Interviewer: The target is the ferric uptake regulation protein from Saezia sanguinis, possibly just one domain of it: MEQKRSTKQRTAMLAVLQDAKRPLTPQEVLMLAQQDVPALGIATVYRNLKVLIEEGSIRMVELPGEAARYEAIHHEHDDHHHHFLCTQCTRAFDVHGCAEDFASLLPPGFKVKSHEITLYGLCADCVKAEKKKKH

The starting nanobody, numbered sequentially rather than by an antibody scheme, is: QVQLVETGGGLVQAGGSLRLSCAASGNTYRMLLAGWFRQAPGKQRELVAAIDYFGYTKYADSVKGRFTISRDNTKGSVYLQMNSLKPEDTAVYYCAAVFSRPGQDAAEYWGRGTQVTVSS

Here is the predicted structure of the unmutated complex.
Amino acid sequence: MEQKRSTKQRTAMLAVLQDAKRPLTPQEVLMLAQQDVPALGIATVYRNLKVLIEEGSIRMVELPGEAARYEAIHHEHDDHHHHFLCTQCTRAFDVHGCAEDFASLLPPGFKVKSHEITLYGLCADCVKAEKKKKH
Amino acid sequence: QVQLVETGGGLVQAGGSLRLSCAASGNTYRMLLAGWFRQAPGKQRELVAAIDYFGYTKYADSVKGRFTISRDNTKGSVYLQMNSLKPEDTAVYYCAAVFSRPGQDAAEYWGRGTQVTVSS
């Protein structure tokens, strides 16, 4: 009973993370997974996130001074994974498109099999707020 | 502390429309995810629709094509346009949202709910 419930909860959580277009907080995972598992609790979310990380199905995304976020590992699409993480407001942005020729940045003879780009900085709203403070 | 307040509920005839609004106030930061849940008498609360800050949406099968969720990031507001309403849509509708907090875990908040009644 308990093992079957945990597997069902973990499957719902993984589906939520696989459908997401960005890293999610545990509370976001909870809210979205409650569609399939209405009685899901936050403690169970944390426990299953740990299991999913150990299985290699998801990864943790950290920002300095911020609570961790989580995203699914999409093996068939991992070579084009881009994020912008705002270090001020903690919003994450999924960035589509990529630089097409990473080979030109490498020594001759290197072959790029995949890449992942995460940018850290300030989103447009936070840039505006910083300009107000500095004046 | 964030407060969510729903408006726009009421009585409507089957086939009619309503628009629910949810306003966030207080020490808000960034609304990462917002959604509408509903609970009919004697039933479990269910997710109706959700929207993230990129505008990606998710809907319960029972409302697809009839309901539209939207958000205004400038005002911190969330909306649910409900068209082609059915008596089965009668429920208390709750706004829920997850906000980021600097240096802390994100936090989930719930509104008090607004009654929607669809008469035949």
């Amino acid at each position: 009973m308990e093992q079957k419930r945990s597997t069902k909860q973990r499957t719902a959580m993984l589906a939520v993370l696989q459908d997401a277009k960005r890293p999610l907080t545990p509370q976001e995972v909870l809210m979205l997974a409650q569609q399939d598992v209405p009685a899901l609790g936050i403690a169970t979310v944390y426990r299953n996130l740990k299991v999913l990380i150990e299985e290699g199905s998801i990864r943790m995304v950290e920002l300095p001074g911020e609570a961790a976020r989580y995203e699914a590992i999409h093996h068939e699409h991992d070579d084009h994974h881009h994020h912008f993480l705002c270090t001020q407001c903690t919003r994450a942005f999924d960035v589509h498109g990529c630089a097409e020729d990473f080979a030109s940045l490498l020594p001759p003879g290197f072959k790029v099999k995949s890449h992942e780009i995460t940018l850290y900085g300030l989103c447009a709203d936070c840039v505006k707020a910083e300009k107000k403070k500095k004046h | 502390q964030v407060q969510l307040v729903e408006t726009g509920g009421g009585l409507v005839q089957a086939g009619g429309s309503l628009r629910l609004s949810c306003a966030a106030s207080g020490n808000t930061y960034r609304m990462l995810l917002a959604g509408w849940f509903r609970q009919a008498p004697g039933k479990q609360r269910e997710l109706v629709a959700a929207i993230d800050y990129f505008g990606y949406t998710k809907y319960a099968d029972s409302v697809k094509g009839r309901f539209t969720i939207s958000r205004d990031n400038t005002k911190g507001s969330v909306y649910l346009q409900m068209n082609s309403l059915k008596p089965e849509d009668t429920a208390v509708y709750y706004c829920a949202a997850v906000f980021s907090r600097p240096g802390q875990d994100a936090a989930e908040y719930w509104g008090r709910g607004t009654q929607v009644t669809v008469s035949s």

How does it sit on the target?

Designer: It has no reliably predicted position there. Every structure and binding effect we discuss is computed, and none is measured. Each step mutates the working design, the best so far, and is compared with it.

Interviewer: The first step is L33R, in CDR1. What happens?

Designer: Predicted affinity decreases. A hydrophobic side chain becomes a long, positive one, but neither version settles on the target, so contacts cannot explain the loss.

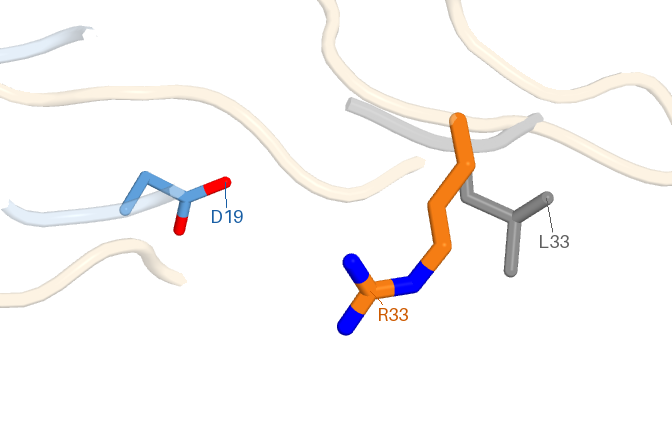
L33R near target Asp19, with the old binder laid onto the new pose, the old side chain gray, the new one orange and target residues blue. In every panel, a dashed line is a polar contact in that particular model; the text follows the consensus of the predictions, so the two can differ.

Interviewer: What about F54Q/A106Y, in CDR2 and CDR3?

Designer: That is a poorer predicted binder. One loop loses an aromatic ring and the other gains one, and the placement stays too uncertain to say why it matters.

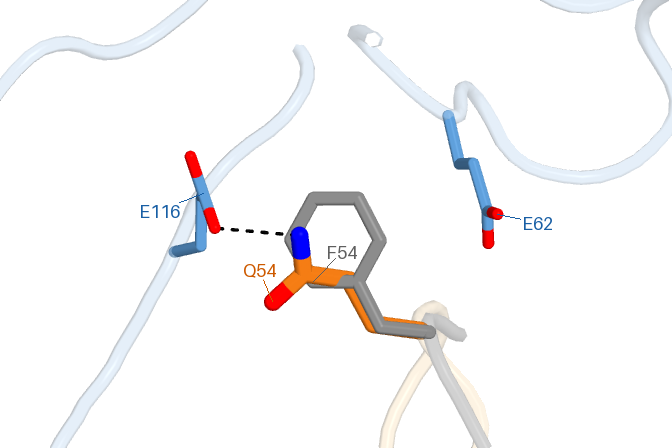
F54Q with target Glu62 and Glu116, the old binder laid onto the new pose.

Interviewer: And F54W/S100R, in the same loops?

Designer: It is predicted to bind worse. A larger ring and an added positive charge still give no dependable interface to interpret. The starting sequence remains the working design.

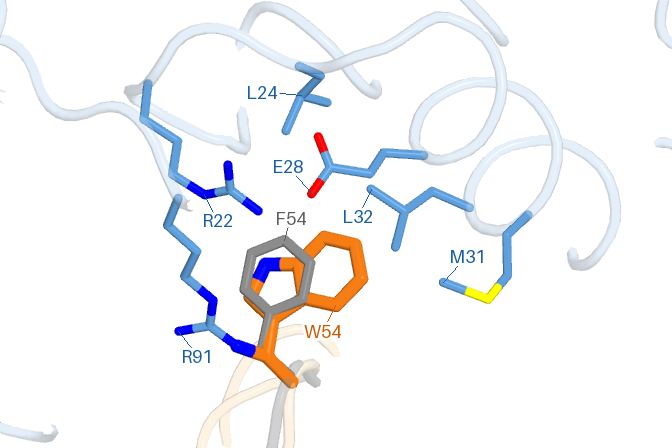
F54W with target Arg22, Leu24, Glu28 and Arg91, the old binder laid onto the new pose.

Interviewer: How does Y53I/Y59L, in CDR2, fare?

Designer: Predicted affinity increases greatly, and the nanobody now has a well-defined position. Its Ile53 rests against target Arg91, whose side chain offers a hydrocarbon stretch that suits isoleucine. The backbone of its Leu59 hydrogen-bonds to target Gln35. This step cannot divide the credit, and both mutations enter the working design.

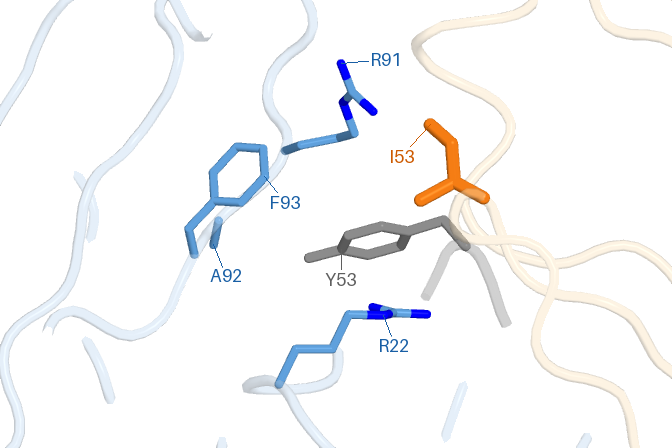
Y53I with target Arg22, Arg91, Ala92 and Phe93.

Interviewer: What does Y29A do in CDR1?

Designer: It is predicted to be harmless, though no help. The binder's Tyr29 lies against target Cys89, whereas alanine only grazes Cys89 and Arg91. Meanwhile binder Lys58 gains a hydrogen bond to the backbone of target Leu32. The ring seems dispensable, but the working design is unchanged.

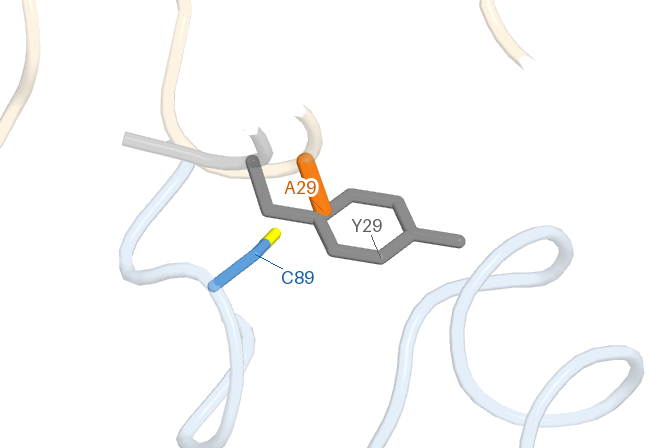
Y29A with target Cys89.

Interviewer: And R30G/D105E, in CDR1 and CDR3?

Designer: The pair is predicted to be harmful. Binder Arg30 forms a salt bridge with target Glu66 and leans on Thr90, and glycine does neither. Glu105 keeps the hydrogen bond that Asp105 makes to target Tyr46, but neighboring binder Ala106 loses its hold on target Gln27. New packing elsewhere apparently fails to compensate, and either mutation could be responsible.

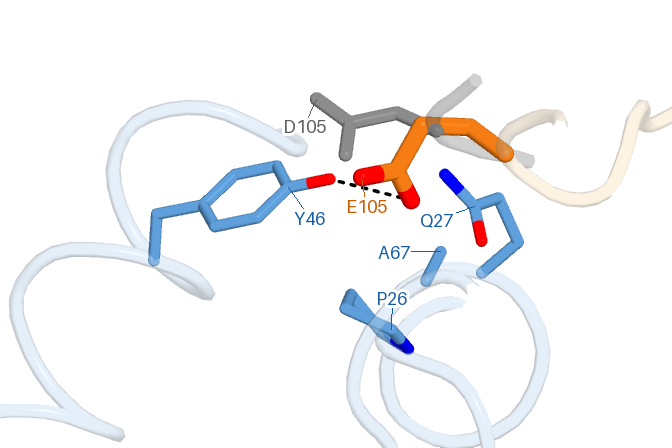
D105E with target Pro26, Gln27, Tyr46 and Ala67.

Interviewer: What comes of E108R, in CDR3?

Designer: It gives a better predicted binder and joins the working design. Binder Glu108 packs only against target Met31. Arginine lies along both Leu30 and Met31 and hydrogen-bonds to Gln34, so its longer stem and polar tip probably both suit this helix. Binder Leu47 and Ala96 also close onto Met31, and Tyr29 reaches target Cys126, although Ala106 lets go of target Gln27.

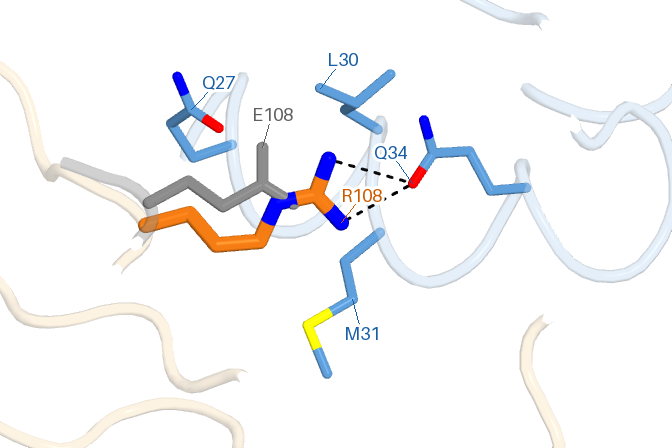
E108R with target Gln27, Leu30, Met31 and Gln34.

Interviewer: What about L59F/S100Y, in CDR2 and CDR3?

Designer: Predicted affinity is essentially unchanged. Binder Leu59 by now only brushes target Gln35, while Phe59 makes a backbone hydrogen bond to it. Binder Ser100 hydrogen-bonds to target Thr90; tyrosine bonds to Glu66 instead and packs against both. However, binder Leu32 loses a backbone hydrogen bond to target Arg22, and Leu47 leaves target Met31. Gains and losses may cancel, and neither mutation is kept.

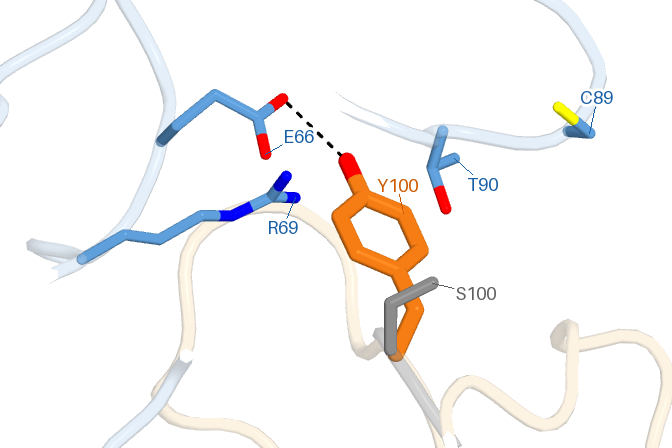
S100Y with target Glu66, Arg69, Cys89 and Thr90.

Interviewer: How about Y29I/L33N, both in CDR1?

Designer: That is predicted to bind far worse, and its position becomes uncertain. In the working design, Tyr29 touches target Cys126 and Ala129, while Leu33 nestles against target Glu28, Met31 and Leu32. Since position 29 tolerates alanine, the likelier cause is putting a polar asparagine on that largely hydrophobic patch.

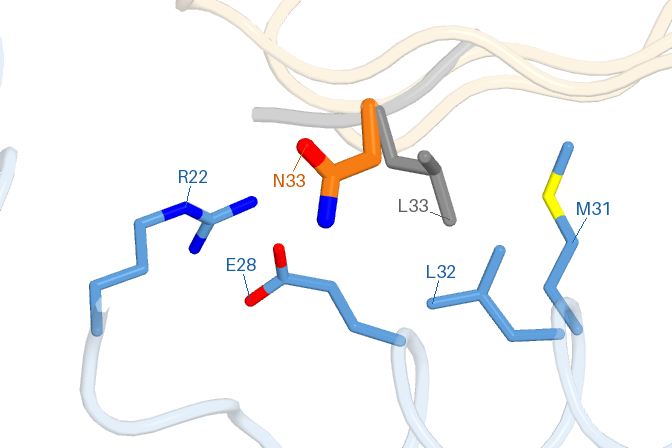
L33N with target Arg22, Glu28, Met31 and Leu32, the variant laid onto the earlier design's pose.

Interviewer: And G35N, at the end of CDR1?

Designer: Predicted affinity decreases sharply, leaving no trustworthy binding arrangement. Binder Gly35 makes only glancing contact with target Met31, but having no side chain may be its contribution. Asparagine could crowd the methionine or disturb the nanobody's own packing.

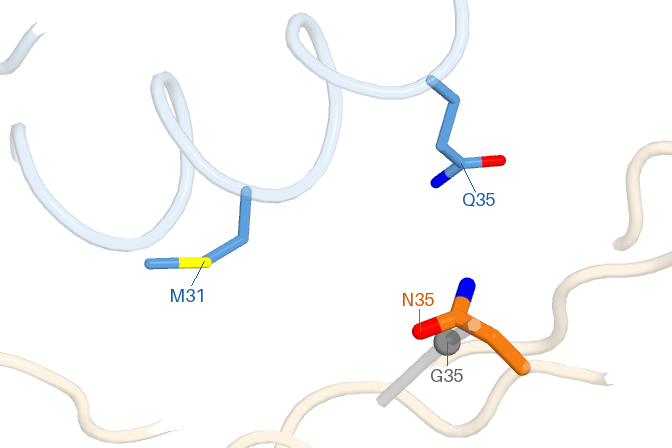
G35N with target Met31 and Gln35.

Interviewer: What does Y29F/F54P do, in CDR1 and CDR2?

Designer: It is predicted to bind about as well. Binder Phe29 keeps tyrosine's contacts with target Cys126 and Ala129, adding Asp125 and a backbone hydrogen bond to Arg91. Proline gives up most of binder Phe54's packing on target Arg22 and Phe93, and binder Arg71 comes near the like charge of target Arg91. These effects may offset one another, and the working design stays.

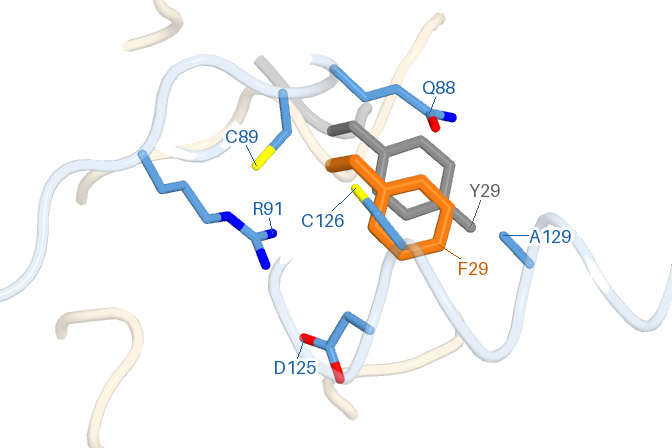
Y29F with target Cys89, Arg91, Asp125, Cys126 and Ala129.

Interviewer: L59Y restores the starting residue. What follows?

Designer: The reversal is predicted to be harmless, and it is not adopted. Where leucine skims target Gln35, binder Tyr59 makes a backbone hydrogen bond, while Tyr29 slips off target Cys126. Leucine appears unnecessary here, which points to Y53I as the main source of the earlier gain, though Arg108 is now present too.

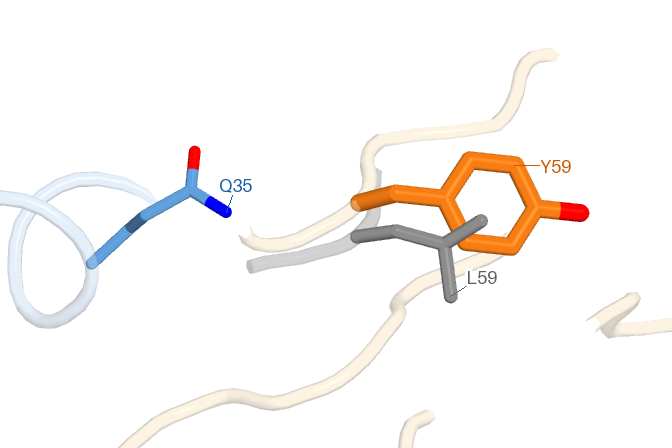
L59Y with target Gln35.

Interviewer: And L33E/A96P, in CDR1 and CDR3?

Designer: The result is a much poorer predicted binder, with no settled position. Binder Leu33 and Ala96 both pack against target Met31. Glutamate would bring a negative charge to that hydrophobic spot, beside target Glu28, and proline could distort the base of CDR3. Either might be enough.

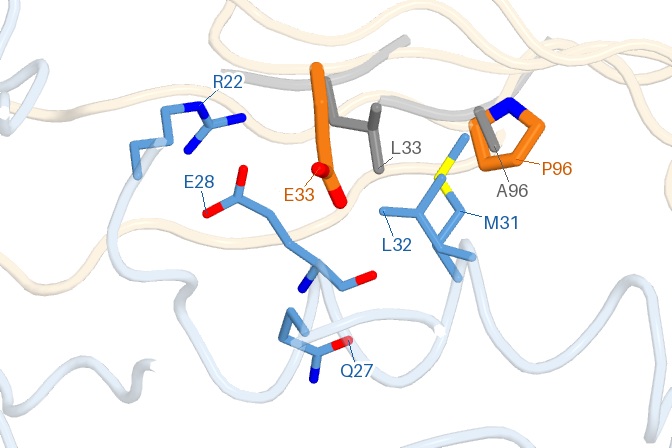
L33E/A96P with target Glu28, Met31 and Leu32, the variant laid onto the earlier design's pose.

Interviewer: What about A34G/G35V, in CDR1?

Designer: They are predicted to be very harmful, and the defined interface disappears. Binder Ala34 and Gly35 each just reach target Met31. Valine is hydrophobic, so failing alongside asparagine suggests a lack of room at position 35, although glycine at 34 might also loosen the backbone.

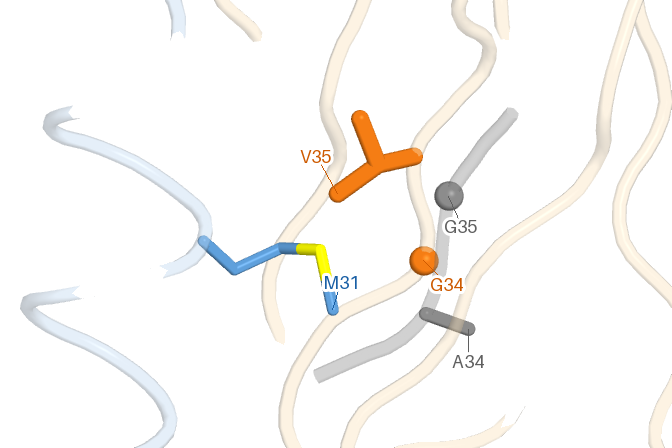
G35V and A34G with target Met31.

Interviewer: How does R30N/L59N, in CDR1 and CDR2, compare?

Designer: Predicted affinity holds steady, so the working design stands. In its current model, binder Arg30 lacks the earlier salt bridge and merely brushes target Cys89 and Thr90, as asparagine does. Leucine and asparagine at binder position 59 both skim target Gln35. There seems to be little to lose at either spot.

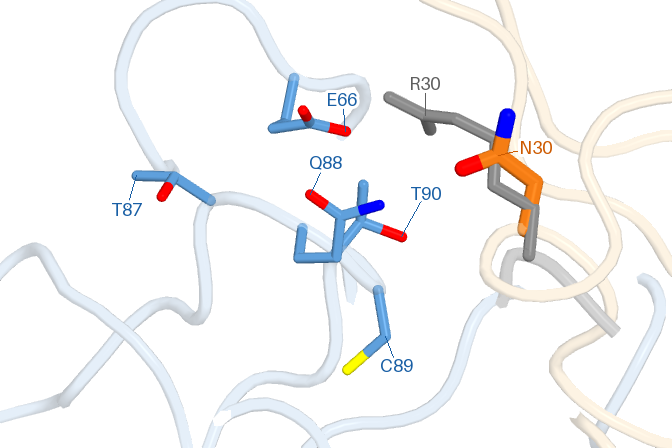
R30N with target Glu66, Gln88, Cys89 and Thr90.

Interviewer: And K58D/V98G, in CDR2 and CDR3?

Designer: Predicted affinity decreases steeply, and the placement is no longer credible. Binder Lys58 hydrogen-bonds to the backbone of target Leu32 and lies against Gln35; aspartate is shorter and cannot normally donate that bond. Binder Val98 covers target Gln27 and Glu28, which glycine would leave bare. Both losses are plausible causes.

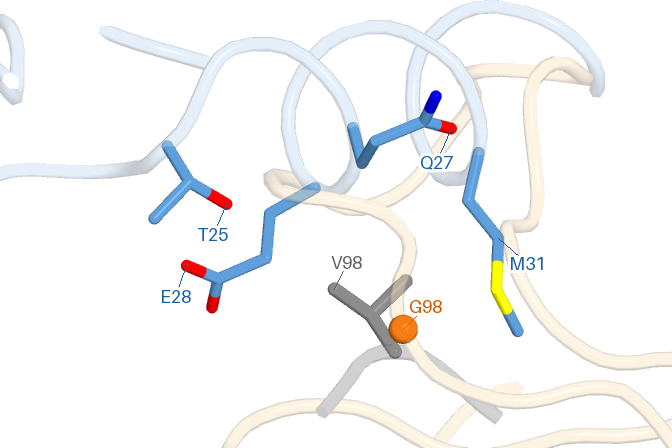
V98G with target Thr25, Gln27, Glu28 and Met31, the variant laid onto the earlier design's pose.

Interviewer: What happens with Y29E/F54N, in CDR1 and CDR2?

Designer: It is predicted to bind better, and both mutations enter the working design. Binder Asn54 trades phenylalanine's packing on target Arg22 and Phe93 for a hydrogen bond to Arg91. Binder Glu29 gives up tyrosine's contacts with target Cys126 and Ala129 and only grazes Gln88 and Cys89. The new bond may help, as may a negative charge in the vicinity of Arg91, but neither mutation is tested alone.

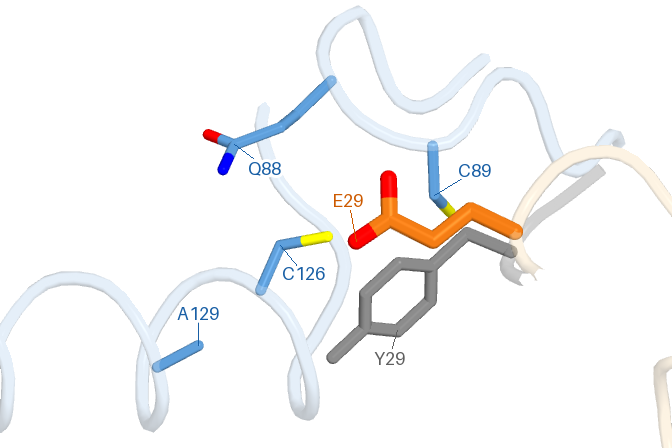
Y29E with target Gln88, Cys89, Cys126 and Ala129.

Interviewer: And L32I/G35S, in CDR1?

Designer: That variant is predicted to bind much worse and has no clear position. Binder Leu32 packs against target Glu28, and its backbone hydrogen-bonds to Arg22. Isoleucine branches nearer the backbone and might upset that fit. Serine also adds a side chain at binder position 35, by target Met31, where every replacement of glycine accompanies a large predicted loss.

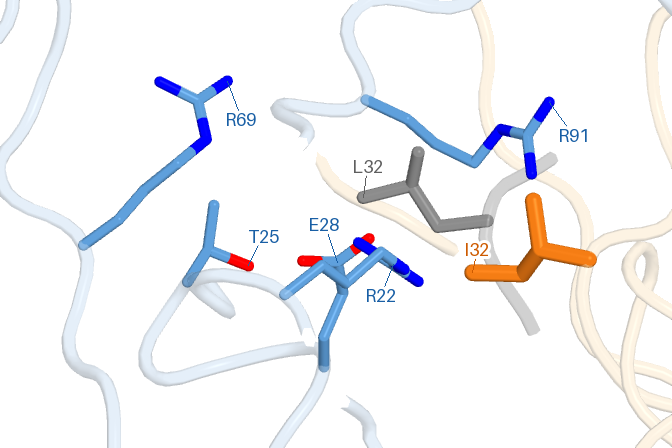
L32I with target Arg22, Thr25, Glu28, Arg69 and Arg91.

Interviewer: Which design comes out best overall?

Designer: The one carrying Y29E/Y53I/F54N/Y59L/E108R. It is a far better predicted binder than the start, with a confidently modelled interface. Its sequence is: QVQLVETGGGLVQAGGSLRLSCAASGNTERMLLAGWFRQAPGKQRELVAAIDINGYTKLADSVKGRFTISRDNTKGSVYLQMNSLKPEDTAVYYCAAVFSRPGQDAARYWGRGTQVTVSS

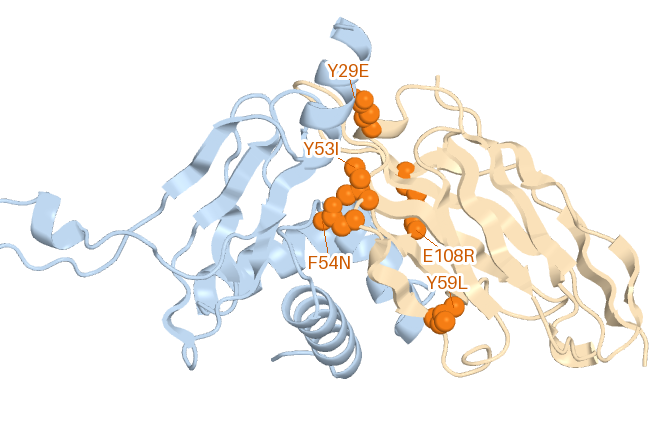
The whole final complex, with the target pale blue, the binder pale orange and side chains that differ from the start as orange spheres.

Interviewer: So what does this target want from a binder?

Designer: Above all, the predictions favor hydrophobic cover for the target helix around Met31. Binder Leu33, Ala96 and the framework residues Phe37 and Leu47 surround that methionine, while binder Val98 and Leu32 cover nearby Glu28. Position 108 does better with arginine than glutamate, probably because it can pack and also reach target Gln34.

Around the target's arginines, the predictions favor a mix of packing and polar partners: binder Ile53 and Asn54 meet Arg91, while Asp52 forms a salt bridge with Arg22 and the backbone of Leu32 hydrogen-bonds to it. At the edges, binder Asp105 bonds to target Tyr46, and Lys58 lies against target Gln35. Several of these contacts are never tested separately.

Binder position 59 accepts varied side chains, and position 29 needs no ring. What the predictions disfavor is any tested side chain in place of binder Gly35, a polar or charged residue at 33, and losing Lys58 and Val98 together, though most of that evidence comes from paired mutations.